Target, an SH3b domain-containing protein from Zoogloeaceae: MPLLRRKLLPSLATTLLAFSGLTAGAAQAIEFRSLTEAAIVYDAPSTEGRRLFILRPGTPVEIVVTLDQWIKVREPSGSLSWIERRVLAKRRTLLVTAERAAIRREARDDAPLSFEAARNVVVELIEAPTLGWARVRHADGLEGYIRASDVWGL

Starting binder, a minibinder of 65 residues: MIIYEPDFIFDGDDVDFDEEESDSILSNEKLIKLFDKAYKEAQKTSDKKEQKKIAKKFKKEVKSQ

A model of the two together, with the target as the first chain:
Amino acid sequence: MPLLRRKLLPSLATTLLAFSGLTAGAAQAIEFRSLTEAAIVYDAPSTEGRRLFILRPGTPVEIVVTLDQWIKVREPSGSLSWIERRVLAKRRTLLVTAERAAIRREARDDAPLSFEAARNVVVELIEAPTLGWARVRHADGLEGYIRASDVWGL
Amino acid sequence: MIIYEPDFIFDGDDVDFDEEESDSILSNEKLIKLFDKAYKEAQKTSDKKEQKKIAKKFKKEVKSQ
């Protein structure tokens, strides 16, 4: 058994299997949270990091990495940054990205409007999207269906 | 009915997060307090011209600290 030391090249199949296993095993669940208050986001998990943005209360963020006191998030701009864990809540929200989004009484284009929302309005997600429509509620109590393409945070 | 929200997205260029002076002039707590004051004021009006004045005032206050 110890007679010859051959260089063992990882087989192409073994490398592919390991690589495929890692990529195929990647989490499919996208997790979103929202800000409970205005907060600074940083380029490092430290208040000594470079200050990148100030995010408003209610802003939706995608959870990428969770540490003890810090969370790496993807923001509505698409960038990655670090935020303090204490300012995030499980409440799901969406950010209107369209200049003017229609929120309709039914999940179809010819349904009557419930209301309209300008860019940067935050709405609560109350039902997961189906066929490109999400059910949402504004803080004023108005509800309806918004097109997924008009928002960020799904 | 149309629901509006003030456009208060500020990045480093808007609030002068100077890399050379990031820590010396303005604490994080002070910056958030200034932001909250400006955002609260901006939410009280639907007048976009007044909202822009408030945002300009905020940026000026950040630079003067």

Every structure and every outcome below is a computational prediction; none has been measured in an assay.

Start with the site. The target offers a nonpolar surface built from A38, A39, I40, L52, F53 and I54, with three arginines, R50, R51 and R56, close by. A second stretch runs from F115 to A118, with V121, H138 and L142 near it.

The starting binder meets these with different parts of its chain. Its first residues lie along the second stretch: binder M1 and I3 pair backbone to backbone with target E116, and I3 also packs on F115, V121 and H138. Binder E5 forms a salt bridge with target R56. Binder F17, in a long acidic loop, packs on R51, L52 and I54. Helix 3 of the binder brings L31, I32 and F35 to the nonpolar surface, while its N28 hydrogen-bonds to target Y42 and R51.

Each variant below is compared with the incumbent, the best design so far.

Variant 1: D13→I

Binder D13 sits in the acidic loop and has no steady contact with the target. The swap trades its charge for a branched nonpolar side chain. When D13→I is introduced into the incumbent, predicted binding holds steady, and the starting design stays. The new I13 only grazes target I54, so it probably adds little nonpolar contact.

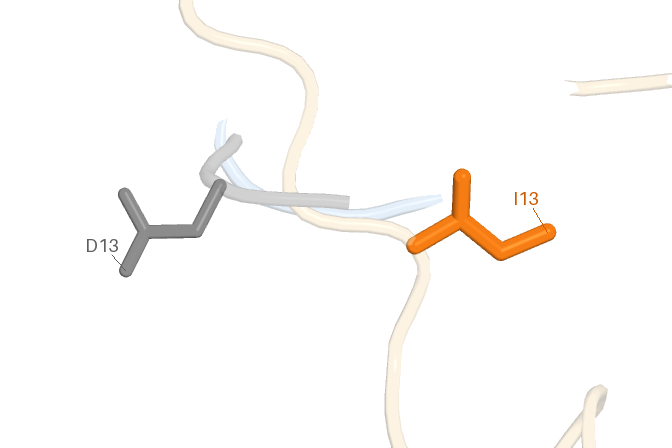
Close-up of D13→I, with the old binder laid onto the new pose: the old side chain is gray, the new one orange, and no target residue is close enough to be drawn. Here and below, any dashes link polar atoms that lie close in one sampled model; the discussion ignores those that don't recur across predictions.

Variant 2: S22→V + I32→L + F35→Q

Binder S22, in helix 2, lightly touches target R51. In helix 3, I32 packs on A38, A39 and I40, and F35 packs on A38 and I54. With these three swaps together, predicted binding suffers plainly, and the incumbent is kept. L32 now packs on I40 and I54, but V22 and Q35 hold no steady contact. The binder also shifts, and N28 loses its hydrogen bond to Y42. Polar glutamine probably suits the nonpolar surface less well than phenylalanine, though the trial cannot separate the three swaps.

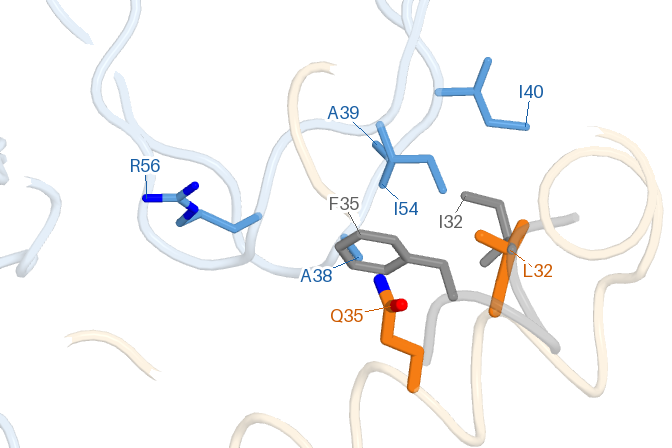
Close-up of I32→L and F35→Q, with target residues A38, A39, I40, I54 and R56.

Variant 3: D14→G

Binder D14 is another acidic loop residue without a steady target contact. The swap removes both its side chain and its charge. The interaction made by the D14→G variant is predicted to gain strength over the incumbent, so G14 is carried forward. G14 itself touches nothing. The changes appear further along: binder S22 packs on target R50 and its side chain hydrogen-bonds to the backbone of R51, while D23 forms a salt bridge with R50. Less crowding of negative charge in the loop may help, but the contacts do not show how the effect travels.

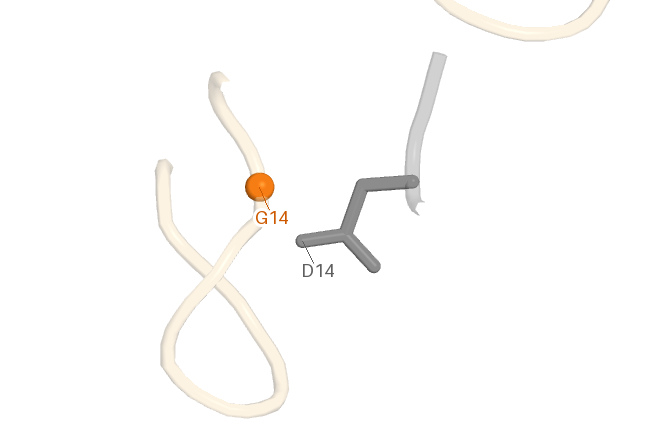
Close-up of D14→G, with the old binder laid onto the new pose and no target residue close enough to be drawn.

Variant 4: D13→I

The swap at position 13 returns, now beside G14. D13 still has no steady contact in the incumbent. The complex formed by the target and the binder bearing D13→I is likely no different in strength from the incumbent's, which stays in place. This time I13 packs on target P76 and pairs backbone to backbone with R56. Those contacts bring no predicted gain, and nothing in the model says why.

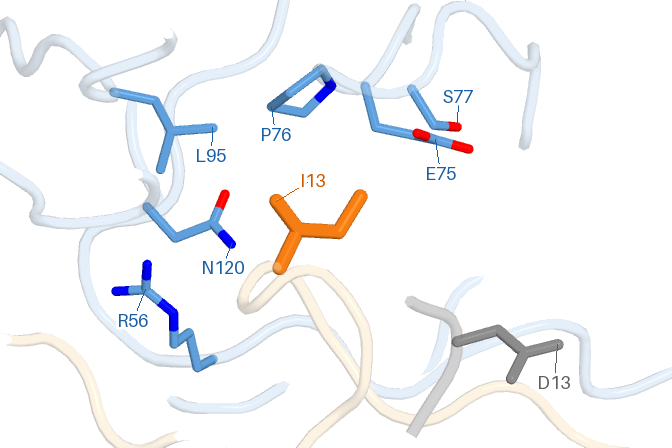
Close-up of D13→I beside G14, with the old binder laid onto the new pose and target residues R56, E75, P76, S77, L95 and N120.

Variant 5: M1→Y

Binder M1 pairs backbone to backbone with target E116 and packs on L142. The swap puts a large aromatic ring at the chain's start. When M1→Y is introduced into the incumbent, predicted binding is about the same, and M1 is retained. Y1 packs on L113 and E116 instead, without the backbone pairing. The new packing may roughly offset what is lost.

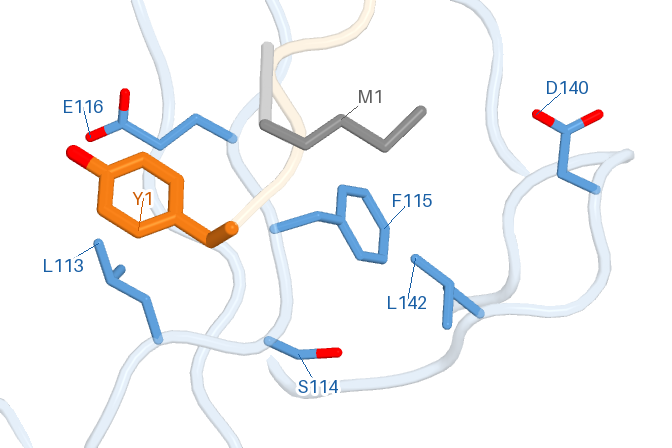
Close-up of M1→Y, with target residues L113, S114, F115, E116, D140 and L142.

Variant 6: S22→E

In the incumbent, binder S22 packs on target R50 and hydrogen-bonds to R51 through both its backbone and its side chain. Glutamate is longer and negatively charged. On the matter of S22→E, predicted binding suffers plainly, and S22 stays. E22 does form a salt bridge with R50, but D23 loses its own, and the hydrogen bonds to R51 disappear. One charge pair seems to replace another, at the cost of those hydrogen bonds.

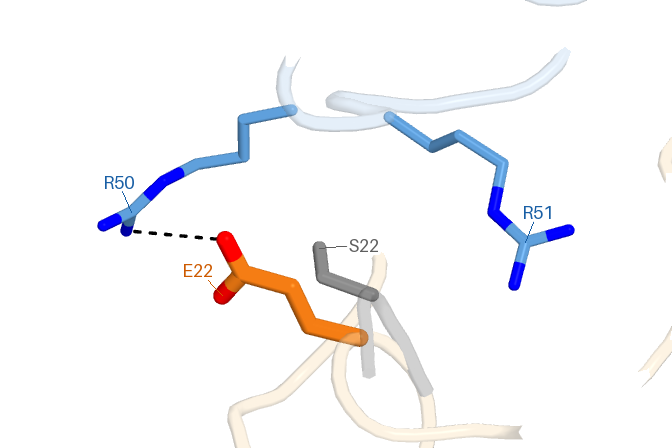
Close-up of S22→E, with target residues R50 and R51.

Variant 7: E5→D + V15→F + D16→E

Binder E5 forms a salt bridge with target R56 and packs on N120 and V121. V15 pairs backbone to backbone with I54, and D16 packs on F53. The interaction made by this triple variant is predicted to be stronger than the incumbent's, and all three swaps are carried forward. D5 keeps the salt bridge, E16 keeps its packing, and F15 keeps the backbone pairing while adding side-chain packing on I54. That extra nonpolar contact may contribute, but the trial does not isolate it.

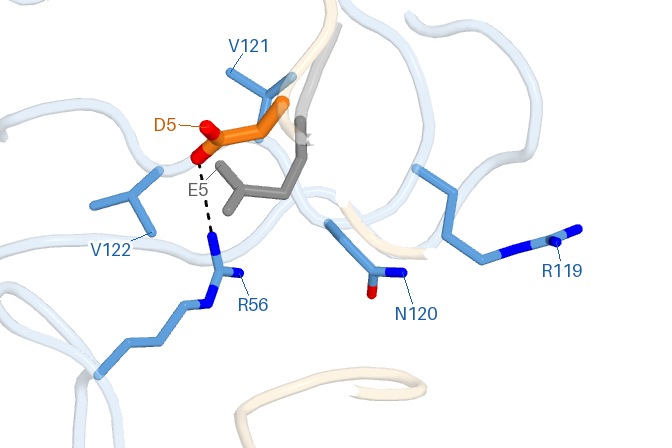
Close-up of E5→D, with target residues R56, R119, N120, V121 and V122.

Variant 8: I3→V + D7→L + F15→P

Binder I3 packs on target F115, V121 and H138 and pairs with the backbone of E116 and A118. D7 lightly touches N120. F15 pairs with the backbone of I54 and packs on it. The complex formed with this triple variant is likely far looser than the incumbent's, so none of the swaps is kept. V3 preserves every listed contact of I3, and L7 gains packing on R56 and N120. P15, however, loses the pairing with I54. Proline has no backbone N–H to offer, which makes it a plausible culprit, though not a proven one.

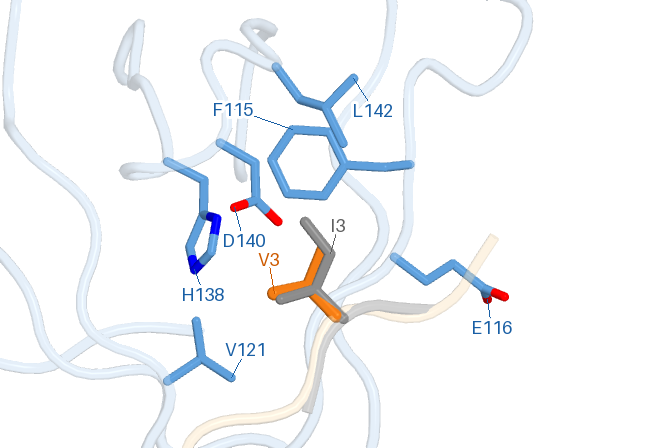
Close-up of I3→V, with target residues F115, E116, V121, H138, D140 and L142.

Variant 9: D7→I

Position 7, at the start of the binder's first helix, is now changed alone. D7 only brushes target N120. When D7→I is introduced into the incumbent, predicted binding improves, and I7 is carried forward. I7 packs on R56, and nearby G12 gains a backbone hydrogen bond to N120. The larger nonpolar side chain probably makes better use of the surface along the arginine.

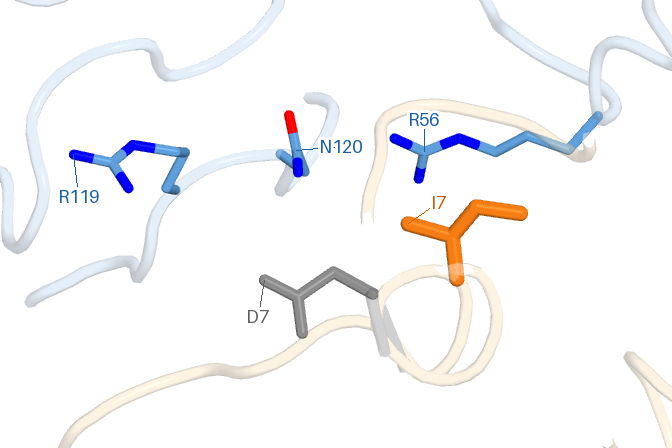
Close-up of D7→I, with target residues R56, R119 and N120.

Variant 10: F17→L

Binder F17 packs on target R51, L52, F53 and I54 and pairs backbone to backbone with L52. Leucine is nonpolar too, but smaller and without a ring. On the matter of F17→L, predicted binding suffers heavily, and F17 stays. The binder shifts, leaving L17 with only a slight touch on target P2. Leucine may offer too little surface to hold the loop in place.

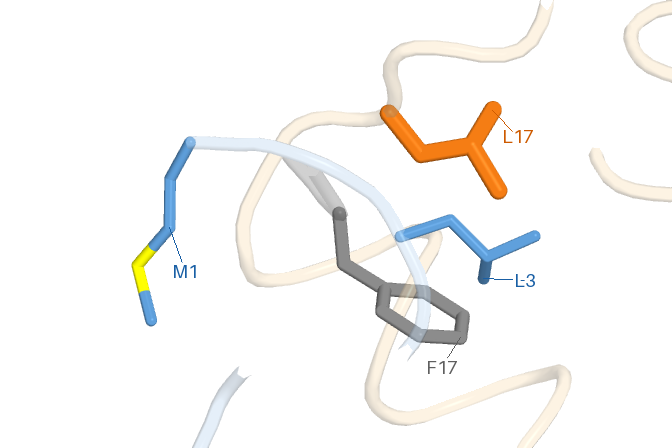
Close-up of F17→L, with the old binder laid onto the new pose and target residues M1 and L3.

Variant 11: D13→I + F17→L + K63→R

In the incumbent, binder D13 packs on target P76 and L95, F17 has the contacts just described, and K63, in helix 4, touches nothing steadily. The interaction made by this triple variant is predicted to be far weaker than the incumbent's, which remains. None of the three new residues holds a steady contact. The missing F17 contacts are a likely cause, in line with the single swap.

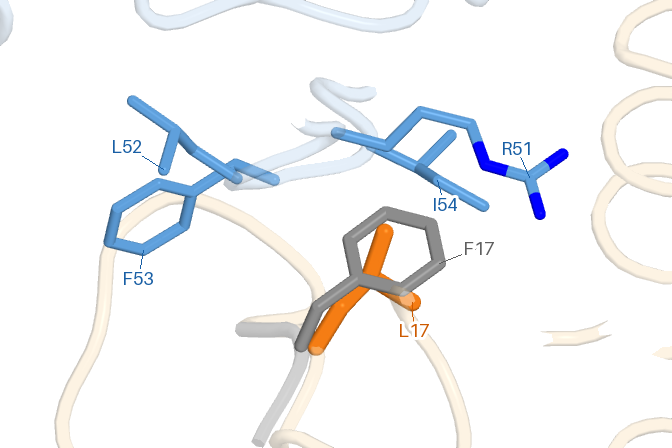
Close-up of F17→L in the triple variant, with target residues R51, L52, F53 and I54.

Variant 12: E16→Q + S22→T + F58→K

Binder E16 packs on target F53, S22 hydrogen-bonds to R51, and F58, in helix 4, lightly touches I54. The complex formed with these swaps is likely far looser than the incumbent's, and they are dropped. The model finds no dependable placement for this binder, so its contacts cannot explain the loss or assign it to one swap.

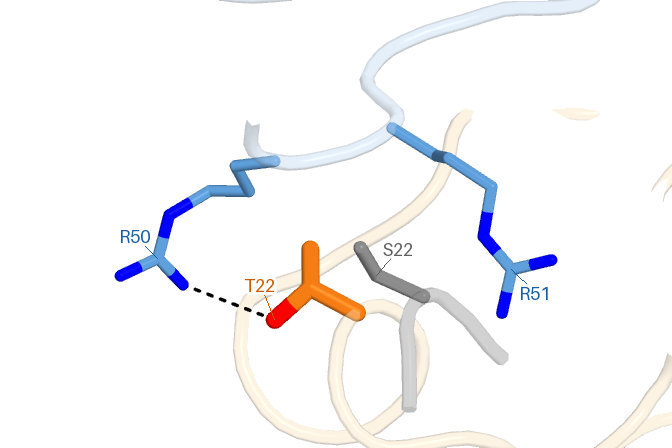
Close-up of S22→T, with target residues R50 and R51.

Variant 13: D5→N

Binder D5 forms a salt bridge with target R56 and packs on V121. Asparagine is similar in size but uncharged. When D5→N is introduced into the incumbent, predicted binding declines plainly, and D5 stays. N5 only skims R119 and V121, while I2 loses its packing on R100 and I7 its packing on R56. Without a negative charge, residue 5 can no longer form a salt bridge with R56, which probably accounts for part of the loss.

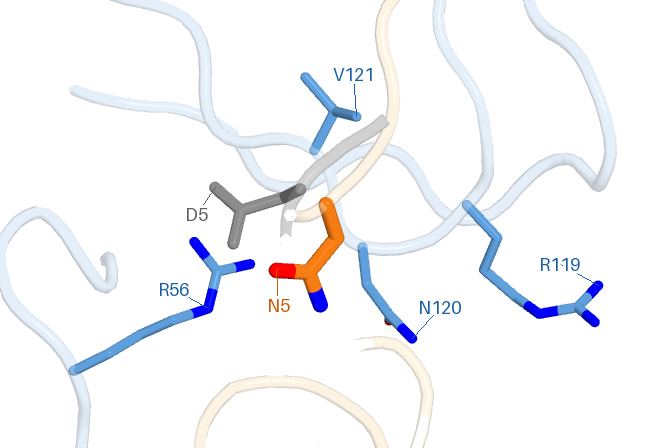
Close-up of D5→N, with target residues R56, R119, N120 and V121.

Variant 14: G12→Y + S22→W + L31→H

Binder G12 makes a backbone hydrogen bond to target N120, S22 hydrogen-bonds to R51, and L31 packs on I40 and R51. With these three swaps, predicted binding suffers heavily, and the incumbent is unchanged. W22 packs on I54, but Y12 and H31 find no steady contact, and the binder shifts. Two bulky rings may be hard to fit here, though the swaps cannot be judged separately.

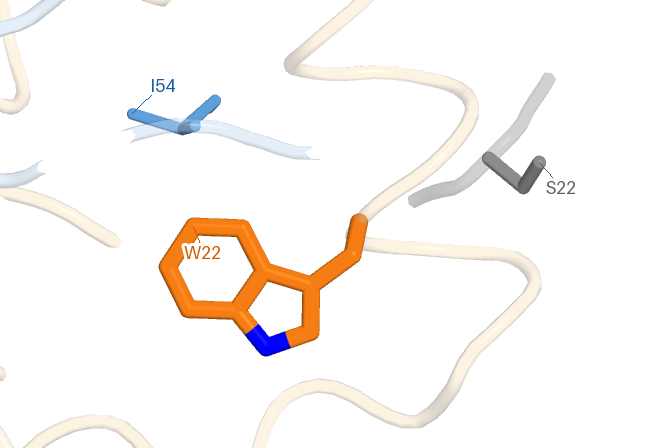
Close-up of S22→W, with the old binder laid onto the new pose and target residue I54.

Variant 15: F15→W

Binder F15 pairs with the backbone of target I54 and packs on its side chain. Tryptophan is also aromatic, but larger. The interaction made by the F15→W variant is predicted to be far weaker than the incumbent's, so F15 stays. W15 keeps the backbone pairing but loses the packing, and G12 loses its hydrogen bond to N120. The larger ring probably fits poorly.

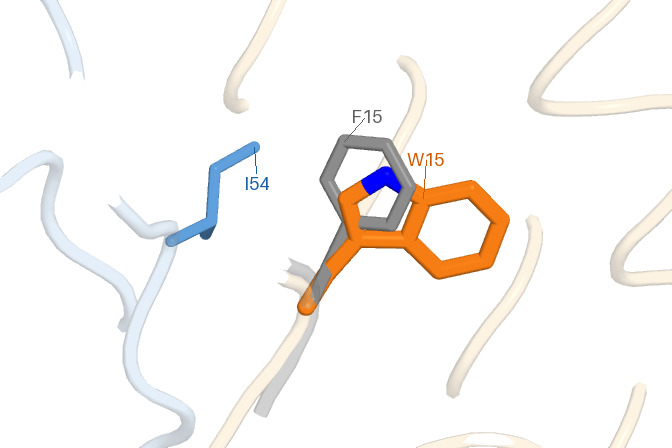
Close-up of F15→W, with target residue I54.

Variant 16: F15→V

This swap restores the starting design's residue at position 15, with the other accepted changes left in place. F15 has the same two contacts with target I54. The complex formed by the target and the binder bearing F15→V is likely far looser than the incumbent's, and F15 is kept. V15 retains the backbone pairing but not the packing. Valine is probably too small to replace the ring's nonpolar contact.

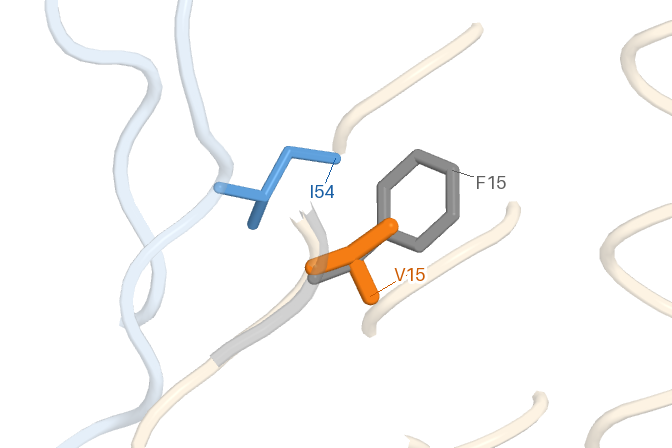
Close-up of F15→V, with target residue I54.

What the target wants

The best design carries E5→D, D7→I, D14→G, V15→F and D16→E, and is predicted to bind far better than the start: MIIYDPIFIFDGDGFEFDEEESDSILSNEKLIKLFDKAYKEAQKTSDKKEQKKIAKKFKKEVKSQ

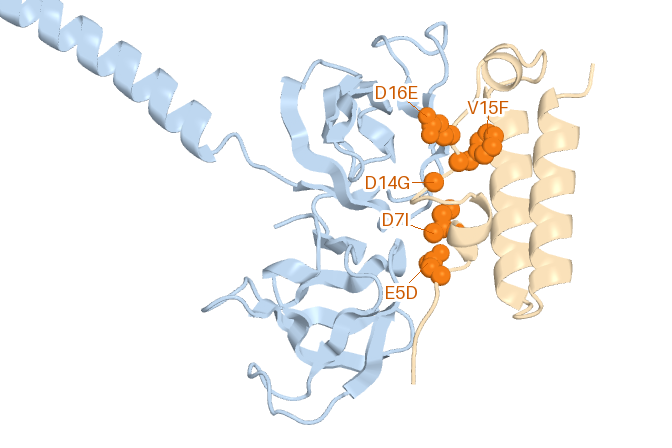
The whole final complex, with the target in pale blue, the binder in pale orange, and the side chains that differ from the start shown as orange spheres.

The predictions favor phenylalanine at binder positions 15 and 17, against the target's L52, F53 and I54. At 15, both the larger tryptophan and the smaller valine cost a great deal when tried alone. At 17, leucine does the same, alone and in company.

Near target R56, they favor a negative charge at position 5. Both glutamate and aspartate form the salt bridge, while asparagine does not and is predicted to bind less well. At position 7, isoleucine is favored over aspartate; leucine appeared only within a losing group, so it remains unjudged.

Small, polar S22 suits the spot beside target R51, where it can hydrogen-bond. Glutamate is predicted to be worse there, even with a salt bridge to R50. Valine, threonine and tryptophan also sat in losing variants, but always with other swaps.

More acid in the loop is not automatically better: glycine is favored at 14, although no direct contact explains it. Position 13 tolerates isoleucine and position 1 tolerates tyrosine, with no predicted gain from either.

On helix 3, nonpolar I32, L31 and F35 face the target's nonpolar surface, and N28 hydrogen-bonds to Y42 and R51. Keeping them is sensible, but the evidence is thinner: the first three changed only in groups, and N28 never changed. The same caution applies to I3 and G12, whose backbone hydrogen bonds appear in the final model.

The predictions therefore advise against shrinking or enlarging the ring at 15, replacing the one at 17 with leucine, or removing the charge at 5.